# Tuning a nanobody against Occlusion protein

Target, Occlusion protein (possibly one domain of it): MKNIIRAIKKLFGKYESGYEYWVYFNEIIIQPEFEKTLPRKIKFSQKMDYYLKHGEFQSPIILNRDFVLVDGYTSYLIAQKCHIDKVSVCFEK

Starting nanobody binder, numbered sequentially along its chain: QVQLVESGGGLVQAGGSLRLSCAASGSTSSILVTGWYRQAPGKQRDFLAVISSSGLTSYADSVKGRFTISRDNAKNTAYLQMNSLKVEDTAVYYCAADTRGRVLFEYWGQGTQVTVSS

The two are predicted to dock like this:
């Protein structure tokens, strides 16, 4: 279902840099290179506490137009840990 | 390494309360996040709550206001206080711990059964 929604959005969506958009968490694609990395424990804990306190990410999740994550991986991990269904993202250039 | 053991499950009447415990042992100072989940027969595992190492919390909408996650650092134990229990809360309850900031929780307990009767 959501993979079909993502395909439609990739074909017809006009996502501009500099704006925030709400996307379903499962639309975000993670490349294997990110999965090989771990945030430092202090970085993860600081960003987790920021999110839990403020309801927003300290650093934005940034996607390319194919919905592939290019930055904000720690914020992505926090969203996963908290089971967030829809997330605020930005798109690169 | 971290080991987790849940306890406190049992049979309770609808409207009742129950407190679950998750005792952690091993490298407990490494725990960044502790979470509670549940799984009823034939269903996917449901997220309930998380607590950070500094004590900040987040809850699933389905249990917000009824369940409270907390922790006692001196005992290396996390708790799930469950109030106003309903028959649909019947499940095996699991605690989980993450020490590395990964996508999935690394350590899971064996689970404790909670049965809510009408």
């Amino acid at each position: 279902m959501k993979n079909i929604i993502r395909a439609i959005k990739k074909l017809f969506g006009k996502y501009e840099s500099g704006y925030e958009y709400w996307v379903y968490f499962n639309e975000i694609i993670i490349q294997p290179e990110f999965e090989k990395t771990l945030p430092r424990k202090i970085k993860f804990s600081q960003k987790m506490d920021y999110y839990l306190k403020h309801g927003e990410f300290q650093s934005p999740i940034i996607l390319n137009r194919d919905f592939v994550l290019v930055d904000g991986y720690t914020s992505y991990l926090i969203a996963q840990k908290c089971h967030i269904d829809k997330v605020s993202v930005c798109f690169e250039k | 390494q971290v080991q987790l053991v849940e306890s406190g499950g049992g049979l309770v009447q609808a409207g009742g309360s129950l407190r679950l415990s998750c005792a952690a042992s091993g490298s407990t100072s490494s725990i960044l996040v502790t979470g509670w989940y549940r799984q009823a027969p034939g269903k996917q595992r449901d997220f309930l709550a998380v607590i950070s190492s500094s004590g900040l919390t987040s809850y699933a909408d389905s249990v917000k206001g009824r369940f409270t996650i907390s922790r006692d650092n001196a005992k290396n134990t996390a708790y799930l206080q469950m109030n106003s229990l309903k028959v649909e809360d019947t499940a095996v309850y699991y605690c989980a711990a993450d020490t590395r900031g990964r996508v999935l929780f690394e350590y899971w307990g064996q689970g404790t059964q909670v049965t809510v009767s009408s």

Every structure and change in binding described here is a prediction, not a measurement.

1. Should L56I in the binder be considered a gain-of-binding variant? No, it is predicted to bind far worse than the starting design, which remains the current lead. In CDR2, L56 rests against the target's D49 and L52, but the isoleucine variant yields no reliable model of the complex. The two side chains are equally large, so shape may be the issue: isoleucine branches closer to the backbone.

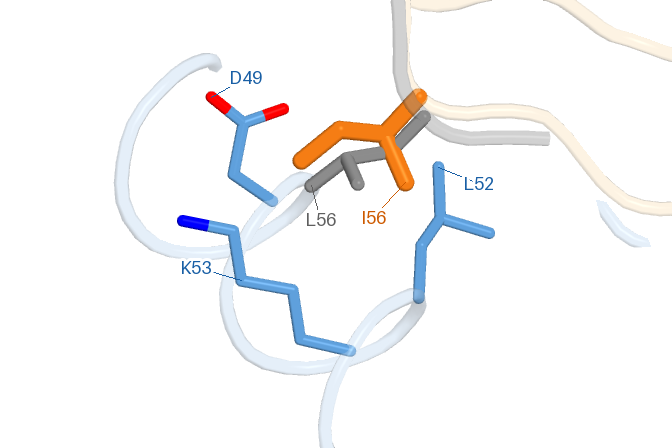
L56I beside target D49, L52 and K53, with the old side chain gray, the new one orange and target residues blue. Throughout, dashed lines are the polar contacts of just the one model drawn; the discussion ignores those that don't recur across predictions.

2. Does combining S54Q with D98A weaken the interaction? Yes, predicted binding weakens greatly. The binder's S54 in CDR2 hydrogen-bonds to target D49, and its D98 in CDR3 forms a salt bridge with target K81. The variant cannot be placed with confidence. Alanine removes the charge needed for that bridge, and glutamine may overshoot the short hydrogen bond, so either substitution could be responsible.

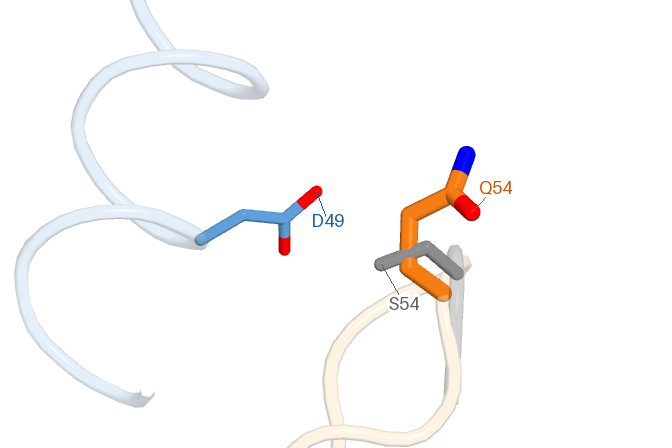
The binder's S54Q substitution with target D49.

3. Is V103I worth synthesizing if the goal is tighter binding? Yes, it is predicted to bind better, and it becomes the current lead. V103 in CDR3 lies against the target's L77 and Q80. Isoleucine keeps both contacts and also reaches target Y76. Its extra carbon probably covers more of this helix while preserving the branched, nonpolar character of valine.

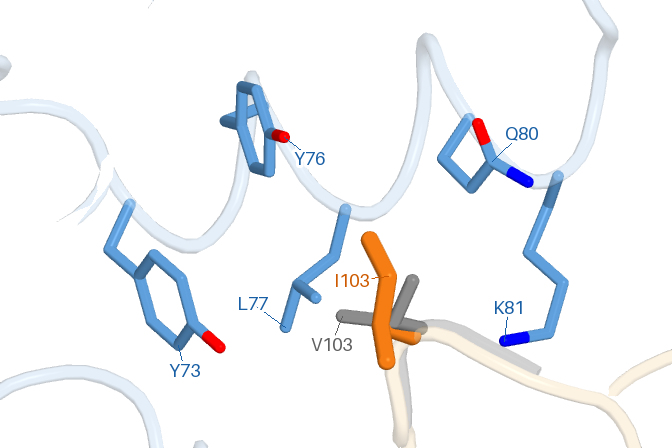
V103I among target Y73, Y76, L77, Q80 and K81.

4. Would ordering S52H with I103T give a better binder than the current lead? No, the prediction is a far worse one. In the lead, S52 in CDR2 hydrogen-bonds to target D49, while I103 covers target Y76, L77 and Q80. No dependable binding arrangement emerges for the variant. Histidine may crowd the first site and threonine may be too polar for the second, but the round cannot separate these effects.

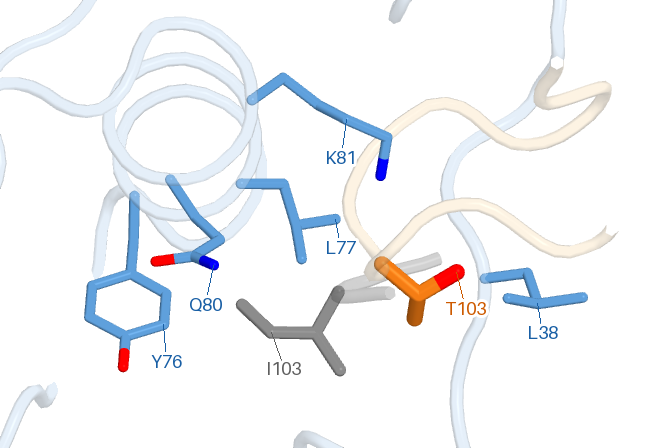
I103T laid onto the earlier design's pose, near target Y76, L77 and Q80.

5. Does binding rise after S30F and S52R? No, it is predicted to fall steeply. The binder's S30 in CDR1 only grazes target K41, whereas its S52 supplies a hydrogen bond to target D49. With both serines enlarged, the model of the complex is too uncertain to interpret. Arginine might seem a natural partner for an aspartate, but it may be too long for a place where serine already reaches. The phenylalanine could also contribute.

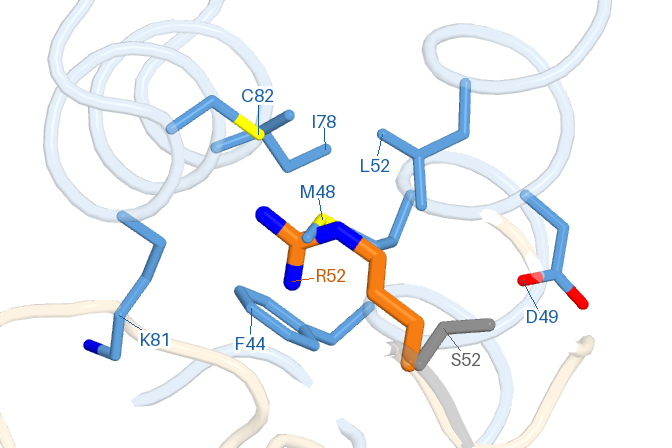
S52R overlaid on the earlier design's pose, with target residues including M48, D49 and L52.

6. Should T57A with F105Y count as a gain-of-binding variant? Yes, it gains predicted binding, and both substitutions join V103I in the current lead. Binder position 57 in CDR2 brushes target L52 before and after, and the ring at 105 in CDR3 stays against target K81. The new contacts appear elsewhere: binder V33 meets target K81, and binder V50 meets target M48 and C82. The interface may settle more snugly, though neither substitution can take the credit alone.

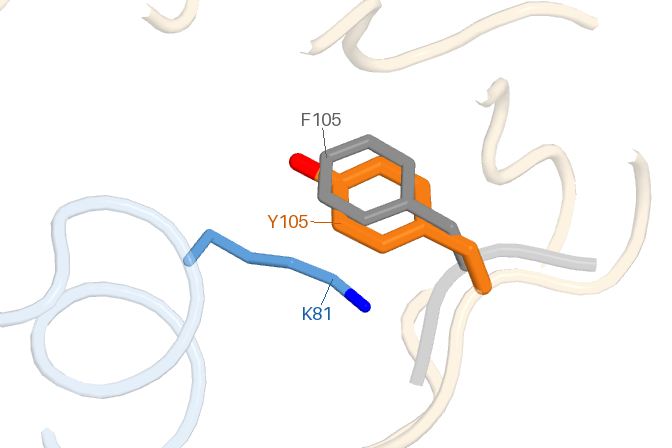
The binder's F105Y substitution next to target K81.

7. Do G101F and L104D together weaken the interaction? Yes, the modelled interaction is weaker. In CDR3, G101 lightly touches target P39, F44 and L77, and phenylalanine makes a firmer contact with F44. Aspartate at binder position 104 only skims target K81, as leucine does, and forms no salt bridge. Meanwhile binder V33 loses target M48, so the added ring may gain its contact at the expense of neighboring packing.

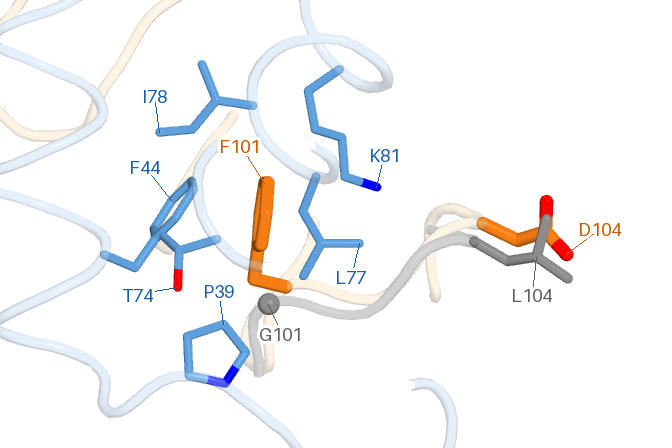
G101F and L104D with target residues including P39, F44, L77 and K81.

8. Is a variant carrying R100L and R102L worth making for tighter binding? Probably not, since predicted binding looks unchanged, and the current lead stays. In CDR3, leucine at 100 trades target L38 for P39, K41 and F44, and the backbone of binder T99 gains a hydrogen bond to target K41. Leucine at 102 keeps target L38 but loses a backbone hydrogen bond to target K81. Other contacts also come and go, suggesting that gains and losses cancel.

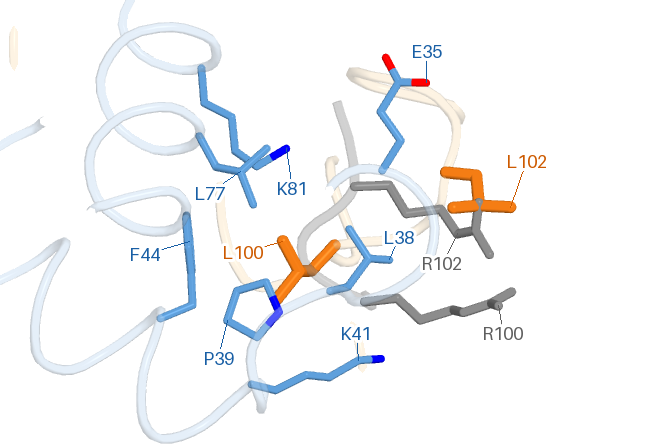
R100L and R102L near target L38, P39, K41, F44 and K81.

9. Would ordering S30L with S53N give a better binder? No, it is expected to be worse. Leucine at binder position 30 hardly engages target K41, just like serine, and asparagine at 53 in CDR2 gives up a faint contact with target S45. Binder Y105 gains a hydrogen bond to the target's K81 backbone, but binder V33 loses target F44, and binder I103 loses contacts with target E35 and Q80. These peripheral changes seem to disturb more useful interactions.

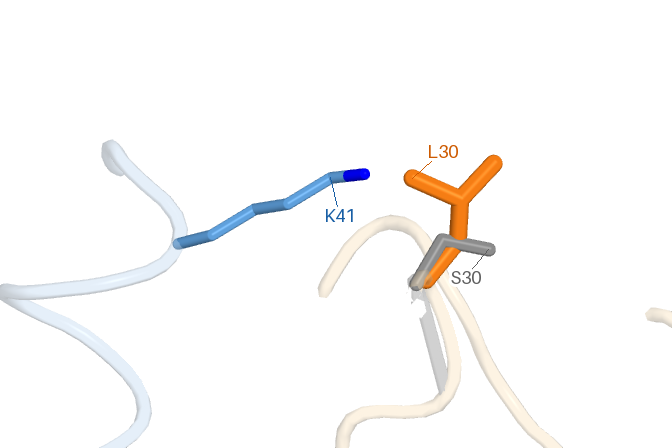
The binder's S30L substitution beside target K41.

10. Does binding rise with V33D and L56K? No, computed binding drops sharply. In the current lead, V33 in CDR1 sits against target F44, M48 and K81, and L56 lies along target D49, L52 and K53. The variant finds no convincing pose. Although each new charge has a potential opposite partner nearby, both replace nonpolar packing, and the cost of burying them may outweigh any attraction.

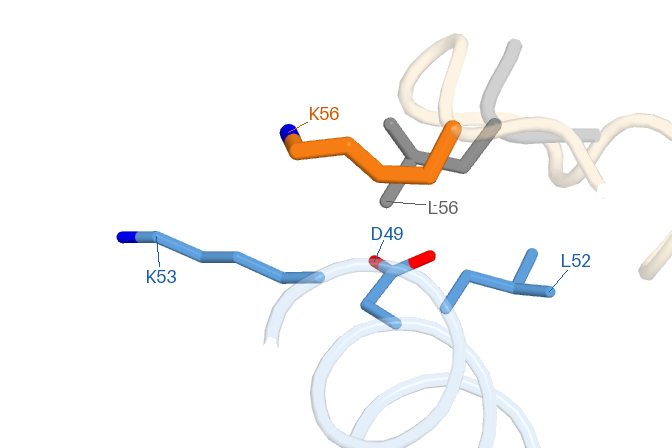
L56K with target D49, L52 and K53.

11. Should V33L be considered a gain-of-binding variant? No, it loses predicted binding and is set aside. Leucine touches the same target residues as valine: F44, M48 and K81. However, binder V50 loses target M48 and C82, and a backbone hydrogen bond to target K81 passes from binder I103 to L104. In this setting, the larger side chain may nudge its neighbors away without reaching any new partner.

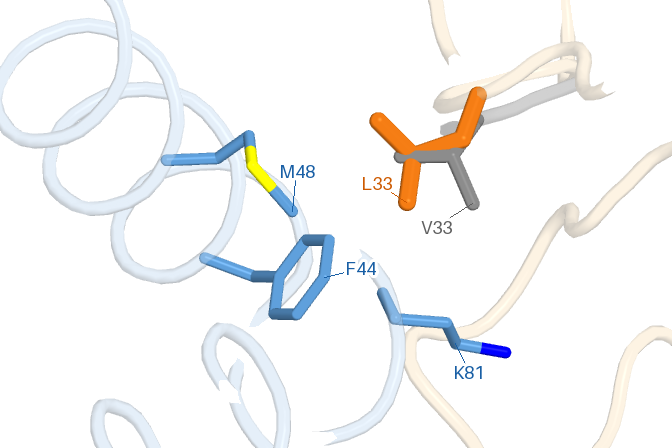
V33L among target F44, M48 and K81.

12. Does pairing V33L with R100L weaken the interaction? No, it is predicted to tighten, and both substitutions enter the current lead. Binder L33 retains target F44, M48 and K81, while L100 exchanges target L38 for P39, K41 and F44. New hydrogen bonds link the binder's T99 backbone to target K41 and its R102 to the target's K36 backbone, although V50 loses its packing and R102 its backbone bond to target K81. Since V33L alone fares worse, R100L makes the difference here, probably by fitting against the proline, the aromatic ring and the nonpolar stem of the lysine.

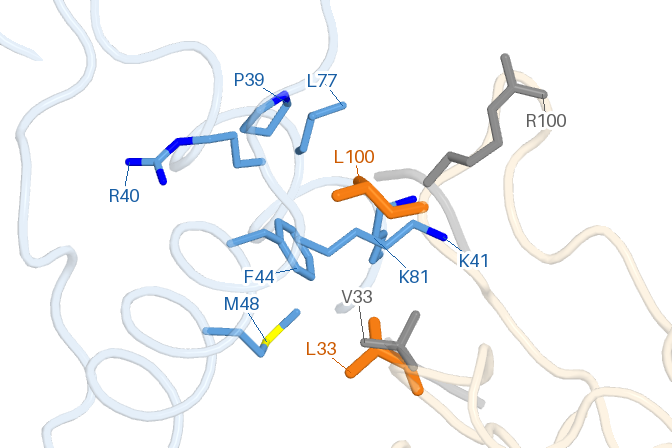
R100L and V33L with target residues including P39, K41, F44, M48 and K81.

13. Is T99I worth synthesizing for tighter binding? Probably not, as computed binding is about the same, so the current lead keeps threonine. This CDR3 residue hydrogen-bonds to target K41 through its backbone, and isoleucine does likewise. A contact made by the main chain can survive a change of side chain, which likely explains why swapping these two branched residues matters so little.

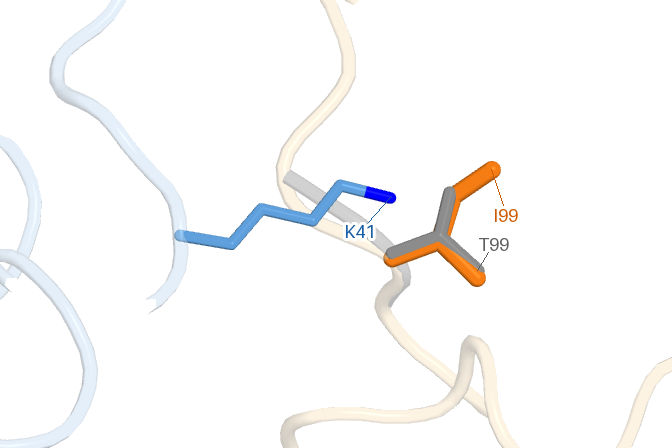
The binder's T99I substitution alongside target K41.

14. Would ordering S52Y with L100F improve on the current lead? No, it gives a far worse binder in the prediction. Tyrosine at 52 swaps the hydrogen bond to target D49 for one to S45 and leans on target M48 and L52. Phenylalanine at 100 keeps leucine's partners and adds target L38 and K81. Yet binder L33 loses target F44, framework residue F47 loses target C82, and binder T99 loses its bond to target K41. The bulky rings may prop the rest of the interface apart.

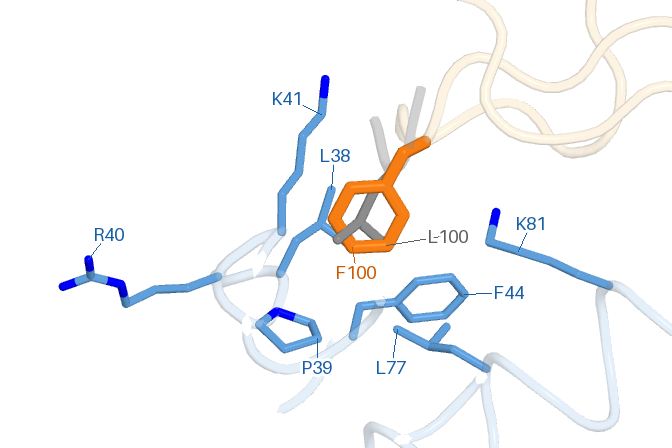
L100F surrounded by target residues including L38, P39, K41, F44 and K81.

15. Does binding rise after D98R? No, the prediction shows a large fall. The binder's D98 lies against target K81 and pairs with its positive charge, whereas the arginine variant has no trustworthy pose. Reversing the charge probably turns attraction into repulsion while adding bulk. This single substitution points to the importance of the aspartate, in agreement with the second round, where it is one of two residues replaced.

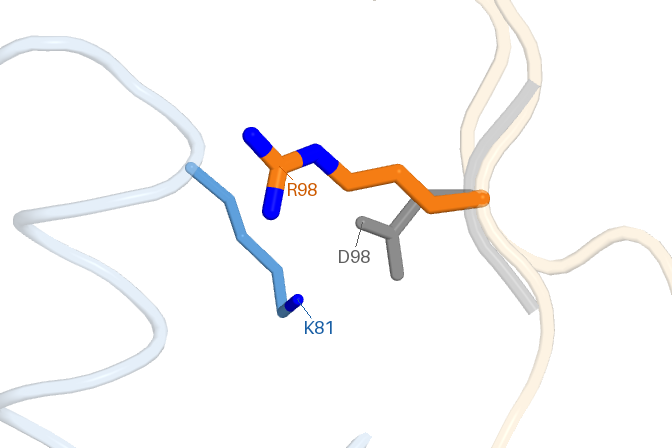
D98R placed on the earlier design's pose, beside target K81.

16. Should S54H with A57M be regarded as a gain of binding? No, modelled binding declines. Histidine at binder position 54 preserves the hydrogen bond to target D49 and adds packing there, while methionine at 57 stays as marginal to target L52 as alanine. Elsewhere, binder F47 loses target C82. That loss may matter, but the contacts at the substituted positions do not explain the result.

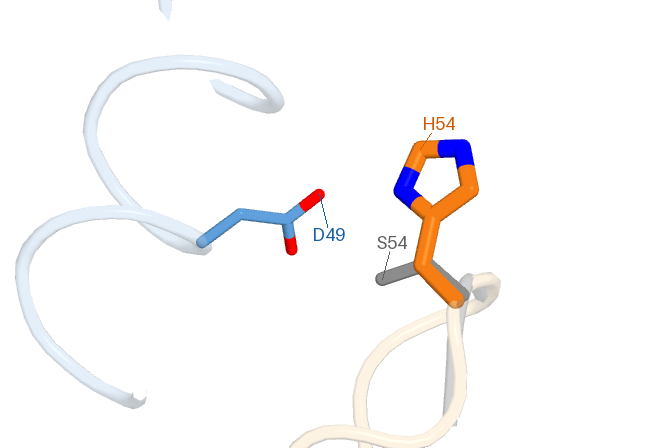
The binder's S54H substitution near target D49.

17. Do V50A and L100R weaken the interaction? Yes, and the predicted loss is large. In CDR2, alanine at 50 gives up valine's slight contact with target C82. Arginine at 100 merely brushes target L38 and P39, where leucine sits firmly against P39, K41 and F44. Binder L33 also loses target F44, and binder Y105 no longer rests on target K81. This fits the earlier preference for leucine at 100 alongside L33, though V50A may add to the damage.

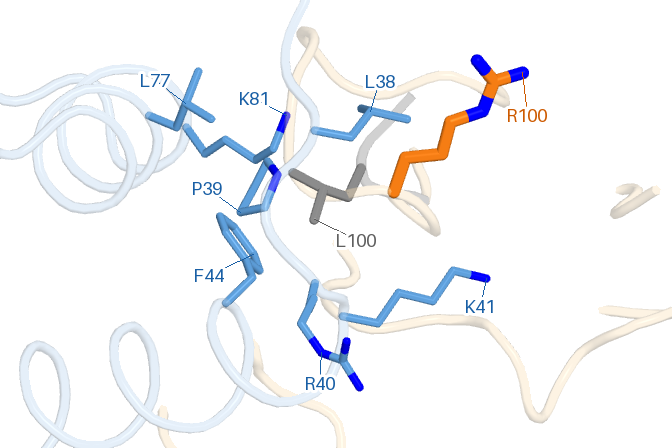
L100R with target residues including L38, P39, K41 and F44.

18. Is L32G with T99P worth making if the aim is tighter binding? No, it is predicted to bind worse. Glycine removes the CDR1 side chain that covers target K41 and F44, and proline, which has no backbone NH, loses the hydrogen bond from position 99 to target K41. The binder shifts, its I103 gaining contacts with target L77 and K81 as its L100 leaves target P39, K41 and F44. One or both original residues probably help hold L100 in place.

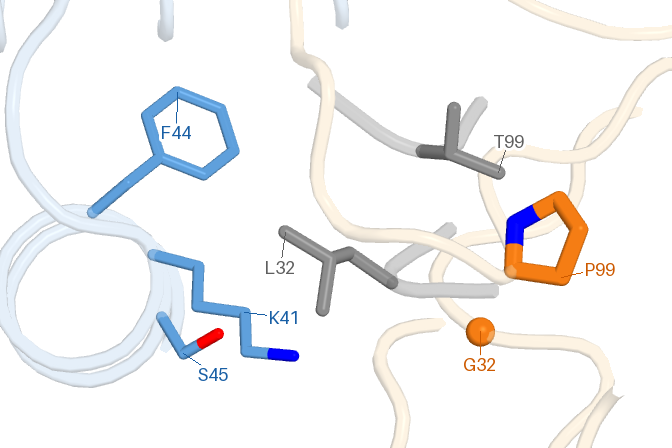
L32G and T99P near target K41, F44 and S45.

The best design overall comes from round 12. It carries V33L, T57A, R100L, V103I and F105Y, has a confidently modelled interface and is predicted to bind far better than the start.

Final binder: QVQLVESGGGLVQAGGSLRLSCAASGSTSSILLTGWYRQAPGKQRDFLAVISSSGLASYADSVKGRFTISRDNAKNTAYLQMNSLKVEDTAVYYCAADTLGRILYEYWGQGTQVTVSS

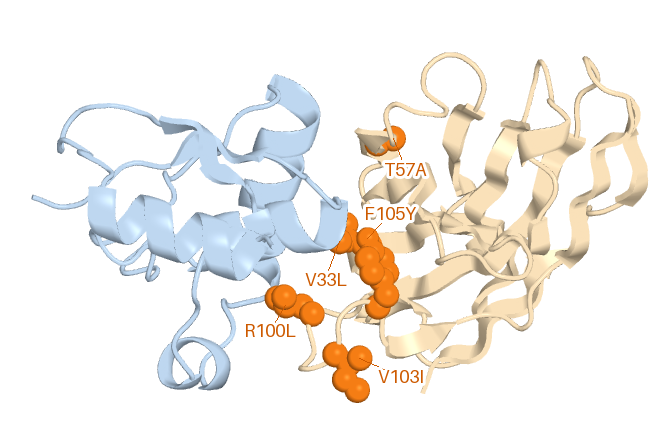
The whole final complex, with the target pale blue, the binder pale orange and the side chains that differ from the start as orange spheres.

Against this target, the predictions favor medium-sized nonpolar side chains around F44. The binder's L32, L33 and L100 all meet that ring and between them cover target P39, K41 and M48, although L33 appears in an improved design only together with L100. Leucine is favored over isoleucine at binder position 56, beside target L52. Isoleucine improves on valine at 103, though it is not among the final design's main contacts.

The predictions also favor keeping the polar anchors. Binder D98 supplies a negative charge for target K81, with the aromatic Y105 against the same lysine. The small S52 and S54 hydrogen-bond to target D49, and R102 to the backbone of target K36. Binder position 99 reaches target K41 through its backbone and accepts threonine or isoleucine. The framework aromatics Y37 and F47, never varied here, together cover target C82 and H83.

The clearest thing to avoid is a positive charge at binder position 98. Paired substitutions also argue, less directly, against bulky residues at 52, charges at 33 and 56, and stripping the side chain from 32. Larger side chains often add local contacts while predicted binding falls, so the favored substitutions are those that add packing and leave the main anchors in place.